Scientist: The site on this bacterial SET domain-containing protein mixes hydrophobic and aromatic side chains with charges of both signs. How does a binder cover the greasy parts without stranding polar groups away from water? The candidate is an 83-residue minibinder.

The target sequence is: MIHVKYKLRESSVHGIGIFADQDIKKGDLIFTASPILDVNITQEQFDSLPETEKQEVKYWGFWIESEKVWHVDFDNIHFINHSFTANTTQDFSHPEAYLVATKDIQKGEELTQNYLEFESEEDLKRRGIELQ

The starting binder is: VSFILSIPPSSLDGSLTIPEIEYLISETKPTAREVLAQLDRAEESGDRRARSEHLKQLHRNHYLYRHLLELRAEAARRAAAAS

Backbone model:
């Protein structure tokens, strides 16, 4: 669930992005994963998918090694773009994935996450993201 | 519906040249603007069916854009290796 007002807008860098539609203070809760609404896909289930569906799961979701599943978020958090200087970060004090603001965010700013919080450098290269 | 939204994602593969990829990327941008405007209007009017349809279109457009970026990165690596 995204807990802040947001808009989907054209990003100046990466297609479509998530933009704050309110001011957000450092430390505010932005997103929580839904254990009921999110999809977790085992390797066996993934292997049974048509190729186009495999590609969508790889694109929208990510592999969780500890759970041995592909995780696909239910909500529009899918549109979050990568930044090495992201204004969100995972809060590891919770069993579910929680995103909190790393700084004050003004209305109209794009929300970003550092994808290295859940993916490898090789995954970023595959997505066409240059490493810094 | 823009032609970009009718392209099956599986039809886009490593046989595309960099100019072809760049052309398709350029077509995703005006498509995104149109769909975003439609989504905003549906949200303002409370038309839930239109909102759902336009959100699906936005997902498809964004998926195609990101897939094309991956294809471009792969094509650039092949070109660098061949030189």
């Amino acid at each position: 669930m995204i807990h802040v007002k947001y808009k989907l807008r054209e990003s100046s860098v990466h297609g479509i992005g998530i933009f704050a539609d309110q001011d957000i203070k450092k430390g505010d809760l932005i997103f929580t994963a839904s254990p009921i609404l999110d999809v977790n896909i085992t390797q066996e289930q993934f292997d049974s998918l048509p190729e186009t569906e495999k590609q969508e799961v790889k694109y929208w979701g990510f592999w969780i090694e500890s759970e041995k599943v592909w995780h696909v978020d239910f909500d529009n958090i899918h549109f979050i773009n990568h930044s090495f200087t992201a204004n969100t970060t995972q809060d590891f004090s919770h069993p579910e994935a929680y995103l909190v603001a790393t700084k004050d965010i003004q209305k109209g700013e794009e929300l970003t996450q550092n994808y290295l919080e859940f993916e490898s450098e090789e995954d970023l290269k595959r997505r066409g993201i240059e490493l810094q | 519906v823009s032609f970009i939204l009718s392209i099956p994602p599986s039809s886009l593969d490593g046989s595309l040249t960099i100019p072809e990829i760049e052309y398709l990327i350029s077509e995703t941008k005006p498509t995104a603007r149109e769909v975003l405007a439609q989504l905003d209007r549906a949200e303002e009017s409370g038309d839930r069916r239109a909102r759902s349809e336009h959100l699906k279109q936005l997902h498809r457009n964004h998926y195609l854009y990101r897939h094309l970026l991956e294809l471009r990165a792969e094509a650039a690596r092949r070109a660098a290796a061949a030189s």

Colleague: It meets the site with two helices. All the structures and outcomes here are computed predictions, not measurements.

Scientist: What does L69->V do, on the binder's second helix?

Colleague: It is expected to help. Leucine only grazes the target's R127, while the shorter, branched valine rests against H14 in a target loop. That new contact may account for the gain, and V69 enters the working design.

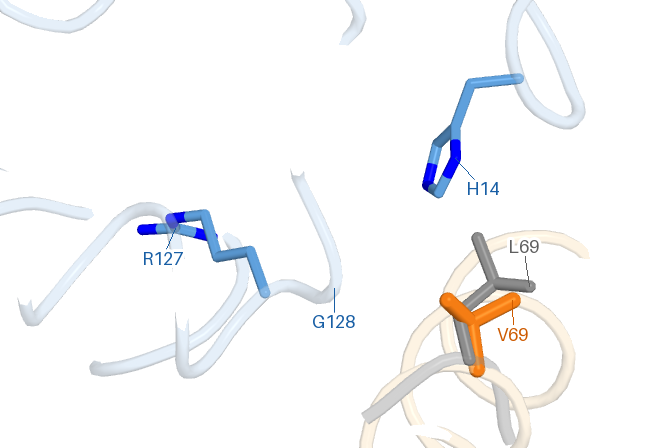
The L69->V edit near target H14, R127 and G128, with the old side chain gray, the new one orange and target residues blue. Only one of the repeated predictions is pictured each time, with dashes for its possible hydrogen bonds; only those that persist from model to model count as bonds in the text.

Scientist: And L58->A, on the same helix?

Colleague: That is also expected to help. Leucine lies against the target's L8, I16 and F79, whereas alanine just brushes the last two. Meanwhile, binder L36 trades target E10 for I16, and V69 loses its H14 contact. Perhaps removing bulk lets the helices settle more comfortably. A58 is carried forward with V69.

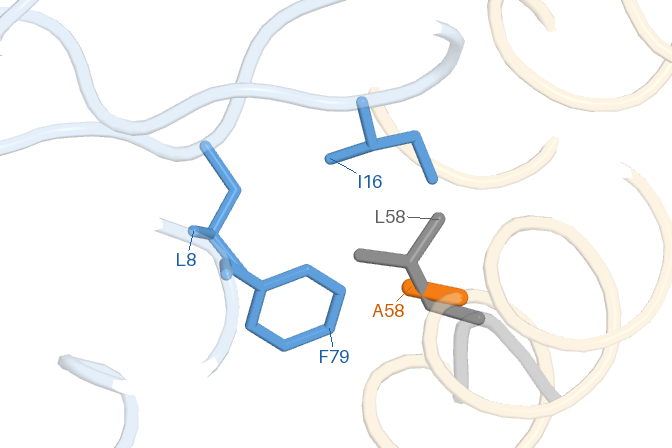
The L58->A edit beside target L8, I16 and F79.

Scientist: How does E70->W fare, farther along the second helix?

Colleague: It is expected to hurt. Glutamate contacts the target's Y59, R126 and R127 and forms a salt bridge with R126. Tryptophan still meets R126 and hydrogen-bonds to its backbone, but cannot pair with its charge. Binder R77 also loses a hydrogen bond to the backbone of target K125. The ring apparently cannot repay those losses, so E70 stays.

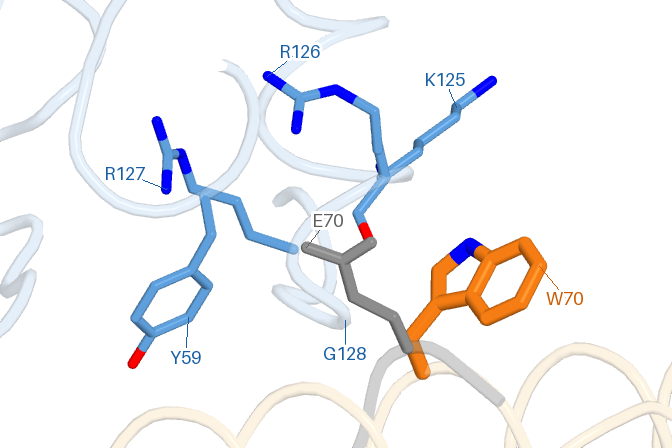
The E70->W edit with target Y59, K125, R126 and R127.

Scientist: What about Y63->F, in the middle of that helix?

Colleague: No real change is expected. Both rings lie against the target's Q55, E56, Y59 and W60, which suggests that the tyrosine hydroxyl adds little. The working design keeps Y63.

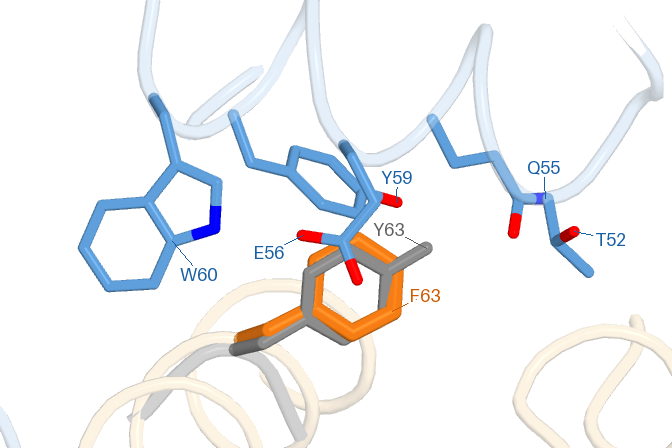
The Y63->F edit among target Q55, E56, Y59 and W60.

Scientist: Next door, what happens with H62->V?

Colleague: That is expected to hurt badly. Histidine fits against the target's G15, I16, W60 and F79 and hydrogen-bonds to the I16 backbone. Valine keeps the hydrophobic contacts but loses G15 and the hydrogen bond. Covering a backbone polar group without offering it a partner is a likely cost, and extra contacts from binder L36 and A58 do not compensate. The edit is dropped.

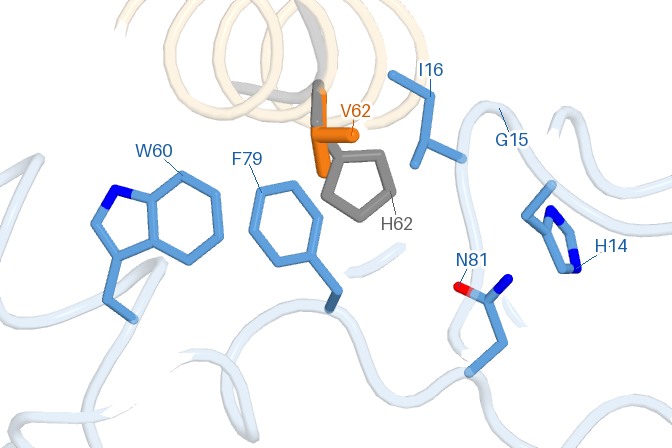
The H62->V edit with target G15, I16, W60 and F79.

Scientist: On the binder's first helix, what does K29->R do?

Colleague: It is expected to make little difference. Either positive side chain only skims the target's E10, so this position seems peripheral. K29 stays.

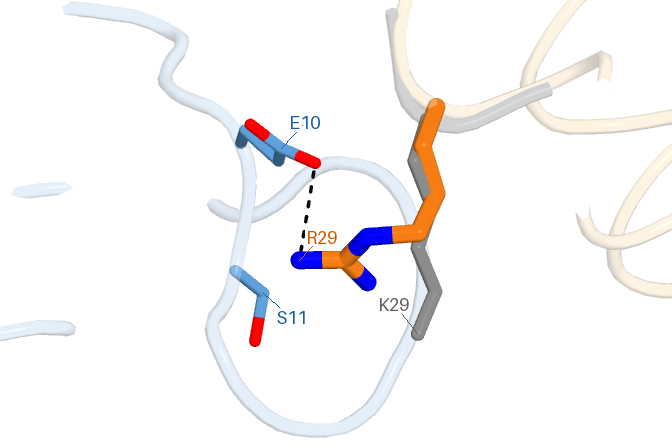
The K29->R edit near target E10 and S11.

Scientist: And D40->K, also on the first helix?

Colleague: This edit is expected to hurt a great deal. Aspartate forms a salt bridge with R9 on a target strand, while lysine finds no lasting partner. Reversing the charge removes an attraction and probably adds repulsion from that arginine. The working design retains D40.

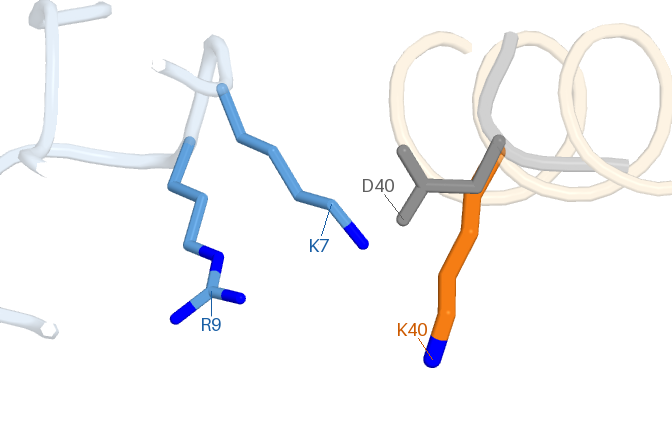
The D40->K edit beside target K7 and R9.

Scientist: Back on the second helix, how does H62->Q fare?

Colleague: Glutamine is expected to help. It preserves histidine's contacts with the target's G15, I16, W60 and F79, including the I16 backbone hydrogen bond, and adds one to the backbone of H14. Its flexible amide can both donate and accept hydrogen bonds, which plausibly suits this loop better. Q62 joins A58 and V69 in the working design.

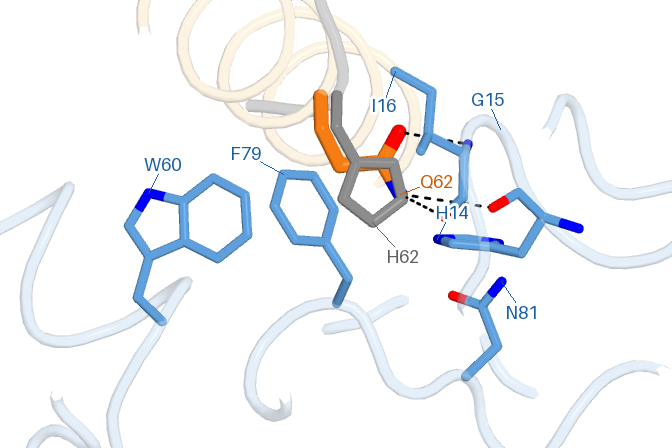
The H62->Q edit with target H14, G15, I16, W60 and F79.

Scientist: What comes of A58->G?

Colleague: It is expected to hurt. Glycine, like alanine, makes only glancing contact with the target's I16 and F79. Elsewhere, binder L36 gains target E10 and binder L55 gains N76, so the contacts don't explain the decline. Glycine's flexibility may destabilize the helix. A58 stays.

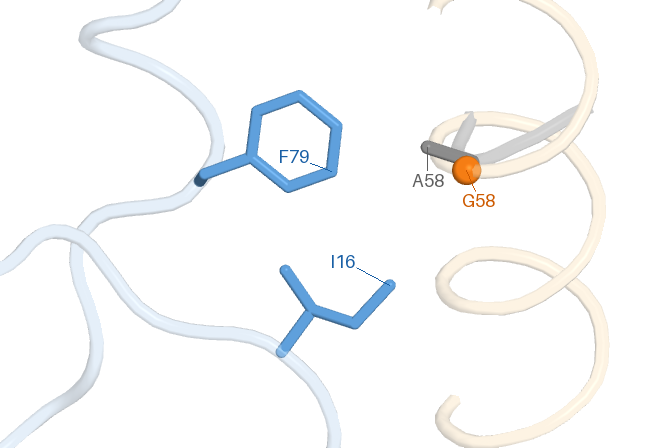
The A58->G edit near target I16 and F79.

Scientist: What is the prediction for E70->D?

Colleague: That edit is expected to hurt. Aspartate keeps contact with the target's Y59 but loses R126 and R127, salt bridge included. Binder R77 again loses its bond to the target's K125 backbone. The charge is unchanged, so the shorter reach is the likely problem, and E70 is retained.

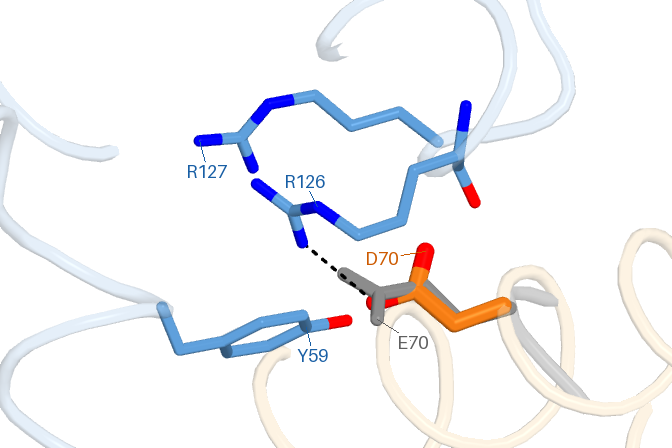
The E70->D edit with target Y59, R126 and R127.

Scientist: How about Y63->L?

Colleague: The design is expected to do about as well as before. In the working design, tyrosine lies against the target's Q55, E56 and Y59. Leucine meets E56, Y59 and W60, while the backbone of binder S10 picks up a hydrogen bond to Q55. An aromatic ring appears optional here, but with no clear gain, Y63 stays.

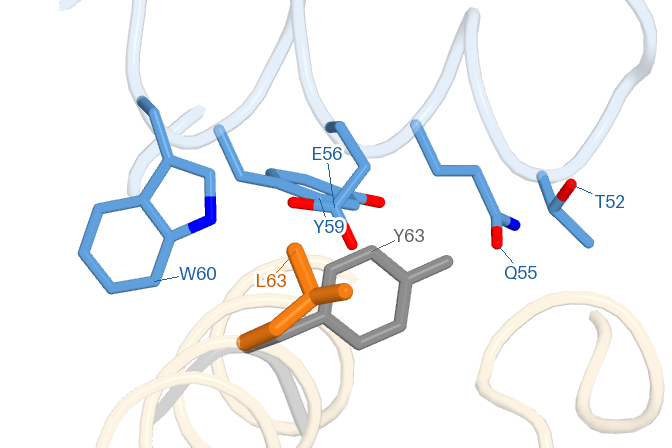
The Y63->L edit among target Q55, E56, Y59 and W60.

Scientist: And E53->V, earlier in the second helix?

Colleague: It is expected to be neutral. Neither side chain makes a lasting contact with the target, which probably explains why losing the charge matters so little. The edit is not kept.

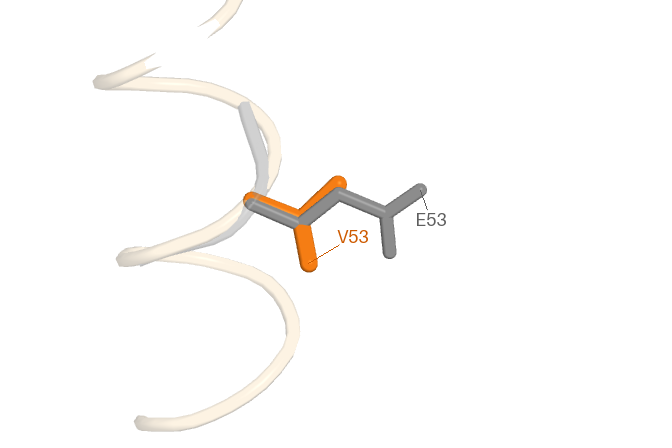
The E53->V edit, with no target residue close enough to be drawn.

Scientist: What does A58->N do?

Colleague: It is expected to hurt severely. Alanine sits lightly by the target's I16 and F79, but with asparagine the binder cannot be placed reliably, so there are no new contacts to interpret. A larger polar group may be a poor match for those hydrophobic neighbours, and asparagine is also a weak helix former. A58 remains.

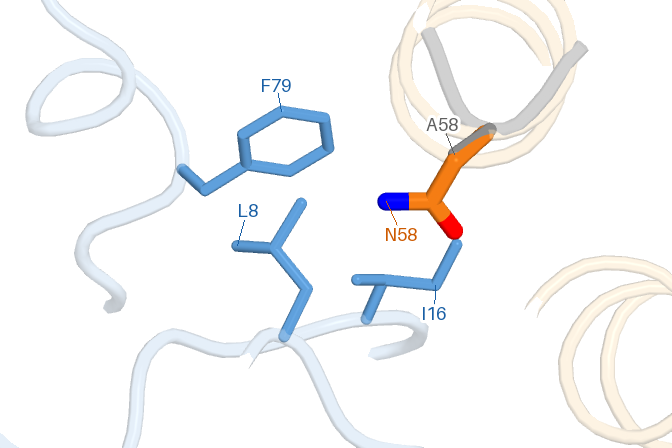
The A58->N variant laid onto the earlier design's pose, with target L8, I16 and F79.

Scientist: On the first helix, how does L36->Y turn out?

Colleague: This too is expected to hurt greatly. Leucine nestles against the target's L8, R9 and I16, whereas the tyrosine design has no trustworthy predicted arrangement on the target. The ring may be too bulky for the space, though that is only an inference. L36 stays.

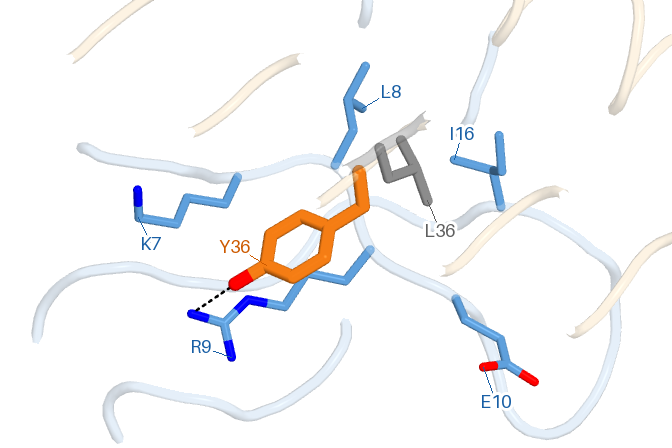
The L36->Y edit beside target L8, R9, E10 and I16.

Scientist: What about E70->R?

Colleague: Arginine is expected to hurt. It only grazes the target's Y59, R126 and R127, and the salt bridge is gone. Binder H59 loses its hydrogen bond to target H78, and binder R66 loses both its bond to the Y59 backbone and its contact with W60. A positive charge facing the target's arginines may unsettle this stretch of helix. E70 is kept.

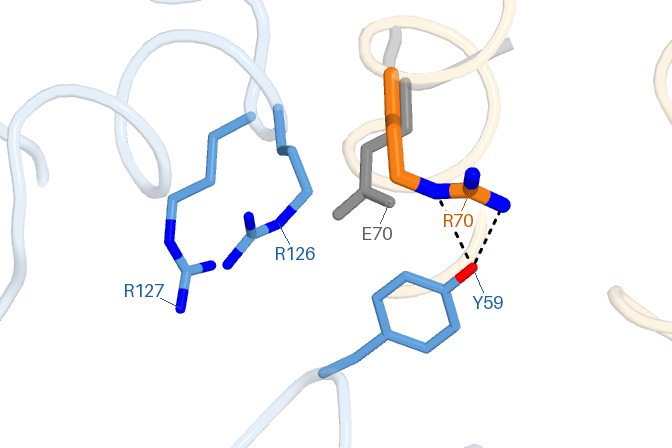
The E70->R edit with target Y59, R126 and R127.

Scientist: And Q62->L?

Colleague: It is expected to hurt sharply. Glutamine hydrogen-bonds to the target backbone at H14 and I16, and with leucine no dependable placement of the binder emerges. Leucine is similar in size but its side chain cannot make those bonds. Together with the valine result, that points to a need for a polar partner here. Q62 stays.

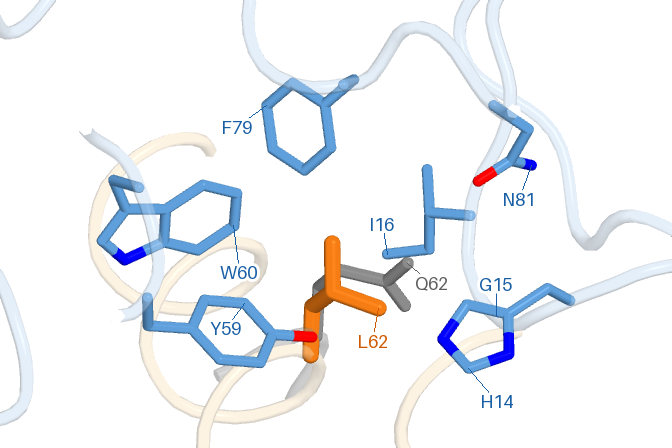
The Q62->L edit among target H14, G15, I16, W60 and F79.

Scientist: What happens with R60->M, on the second helix?

Colleague: Little change is expected. Arginine forms a salt bridge with the target's E56, and methionine has no persistent contact, so the contacts alone don't explain the tolerance. Possibly that bridge gains little over leaving both charges in water. The working design keeps R60.

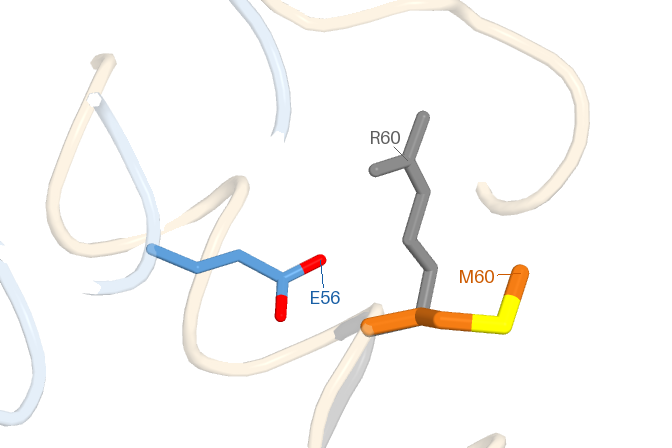
The R60->M edit near target E56.

Scientist: How does L36->A fare?

Colleague: It is expected to hurt. Alanine keeps contact with the target's R9 but no longer reaches L8 or I16. Binder A32, L39 and A58 gain contacts with target E10, L8 and F79, respectively, yet these apparently cannot replace leucine's hydrophobic fit. L36 is retained.

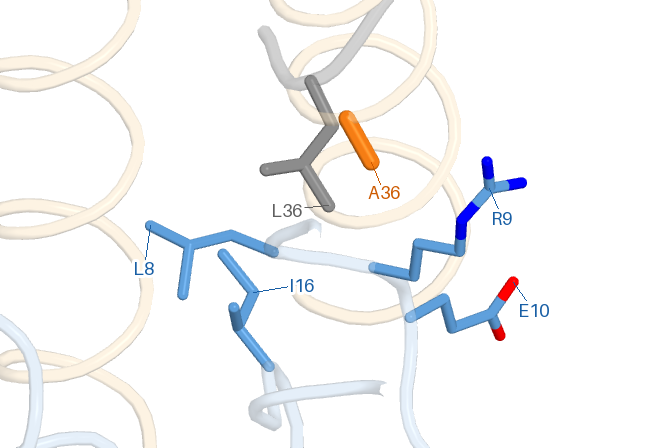
The L36->A edit beside target L8, R9, E10 and I16.

Scientist: Which design comes out best overall?

Colleague: The one carrying L69->V, L58->A and H62->Q. Together these edits are expected to help greatly relative to the start, and the interface is predicted with confidence. In that complex, binder V69 again rests against target H14.

Its sequence is: VSFILSIPPSSLDGSLTIPEIEYLISETKPTAREVLAQLDRAEESGDRRARSEHLKQAHRNQYLYRHLVELRAEAARRAAAAS

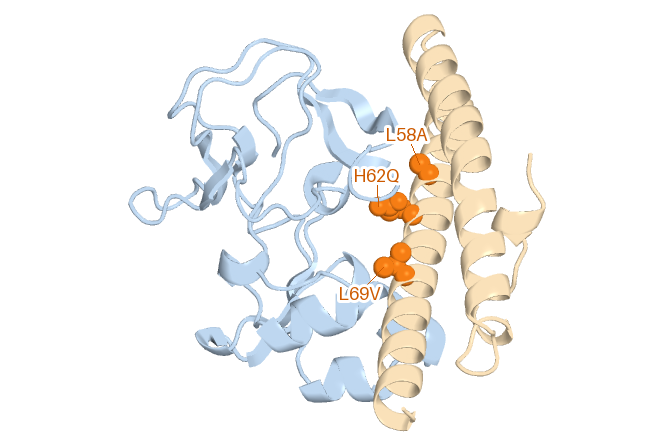
The whole final complex, with the target pale blue, the binder pale orange and the side chains changed by L58->A, H62->Q and L69->V as orange spheres.

Scientist: So what does this target want from a binder?

Colleague: At the centre, the predictions favor a side chain at binder position 62 that hydrogen-bonds to the target's H14 to I16 loop backbone while fitting against W60 and F79. Glutamine does best among those tried, and the hydrophobic replacements do very poorly. Around it, size seems to matter. Position 36 favors leucine against target L8 and I16, over alanine and especially tyrosine. Position 58 favors alanine over leucine, glycine and especially asparagine, and position 69 favors valine over leucine.

Toward the edges, the predictions favor acidic residues facing the target's arginines: binder D40 opposite R9, and binder E70, with glutamate's full reach, opposite R126. A positive charge at either position is disfavored, as is aspartate or tryptophan at 70. Not every salt bridge seems to matter equally, since binder R60 can give way to methionine with little effect. Position 63 accepts tyrosine, phenylalanine or leucine, and positions 29 and 53 tolerate the edits tried. The changes most worth avoiding are those that remove hydrogen bonding at 62, reverse the charge at 40, or put tyrosine at 36 or asparagine at 58.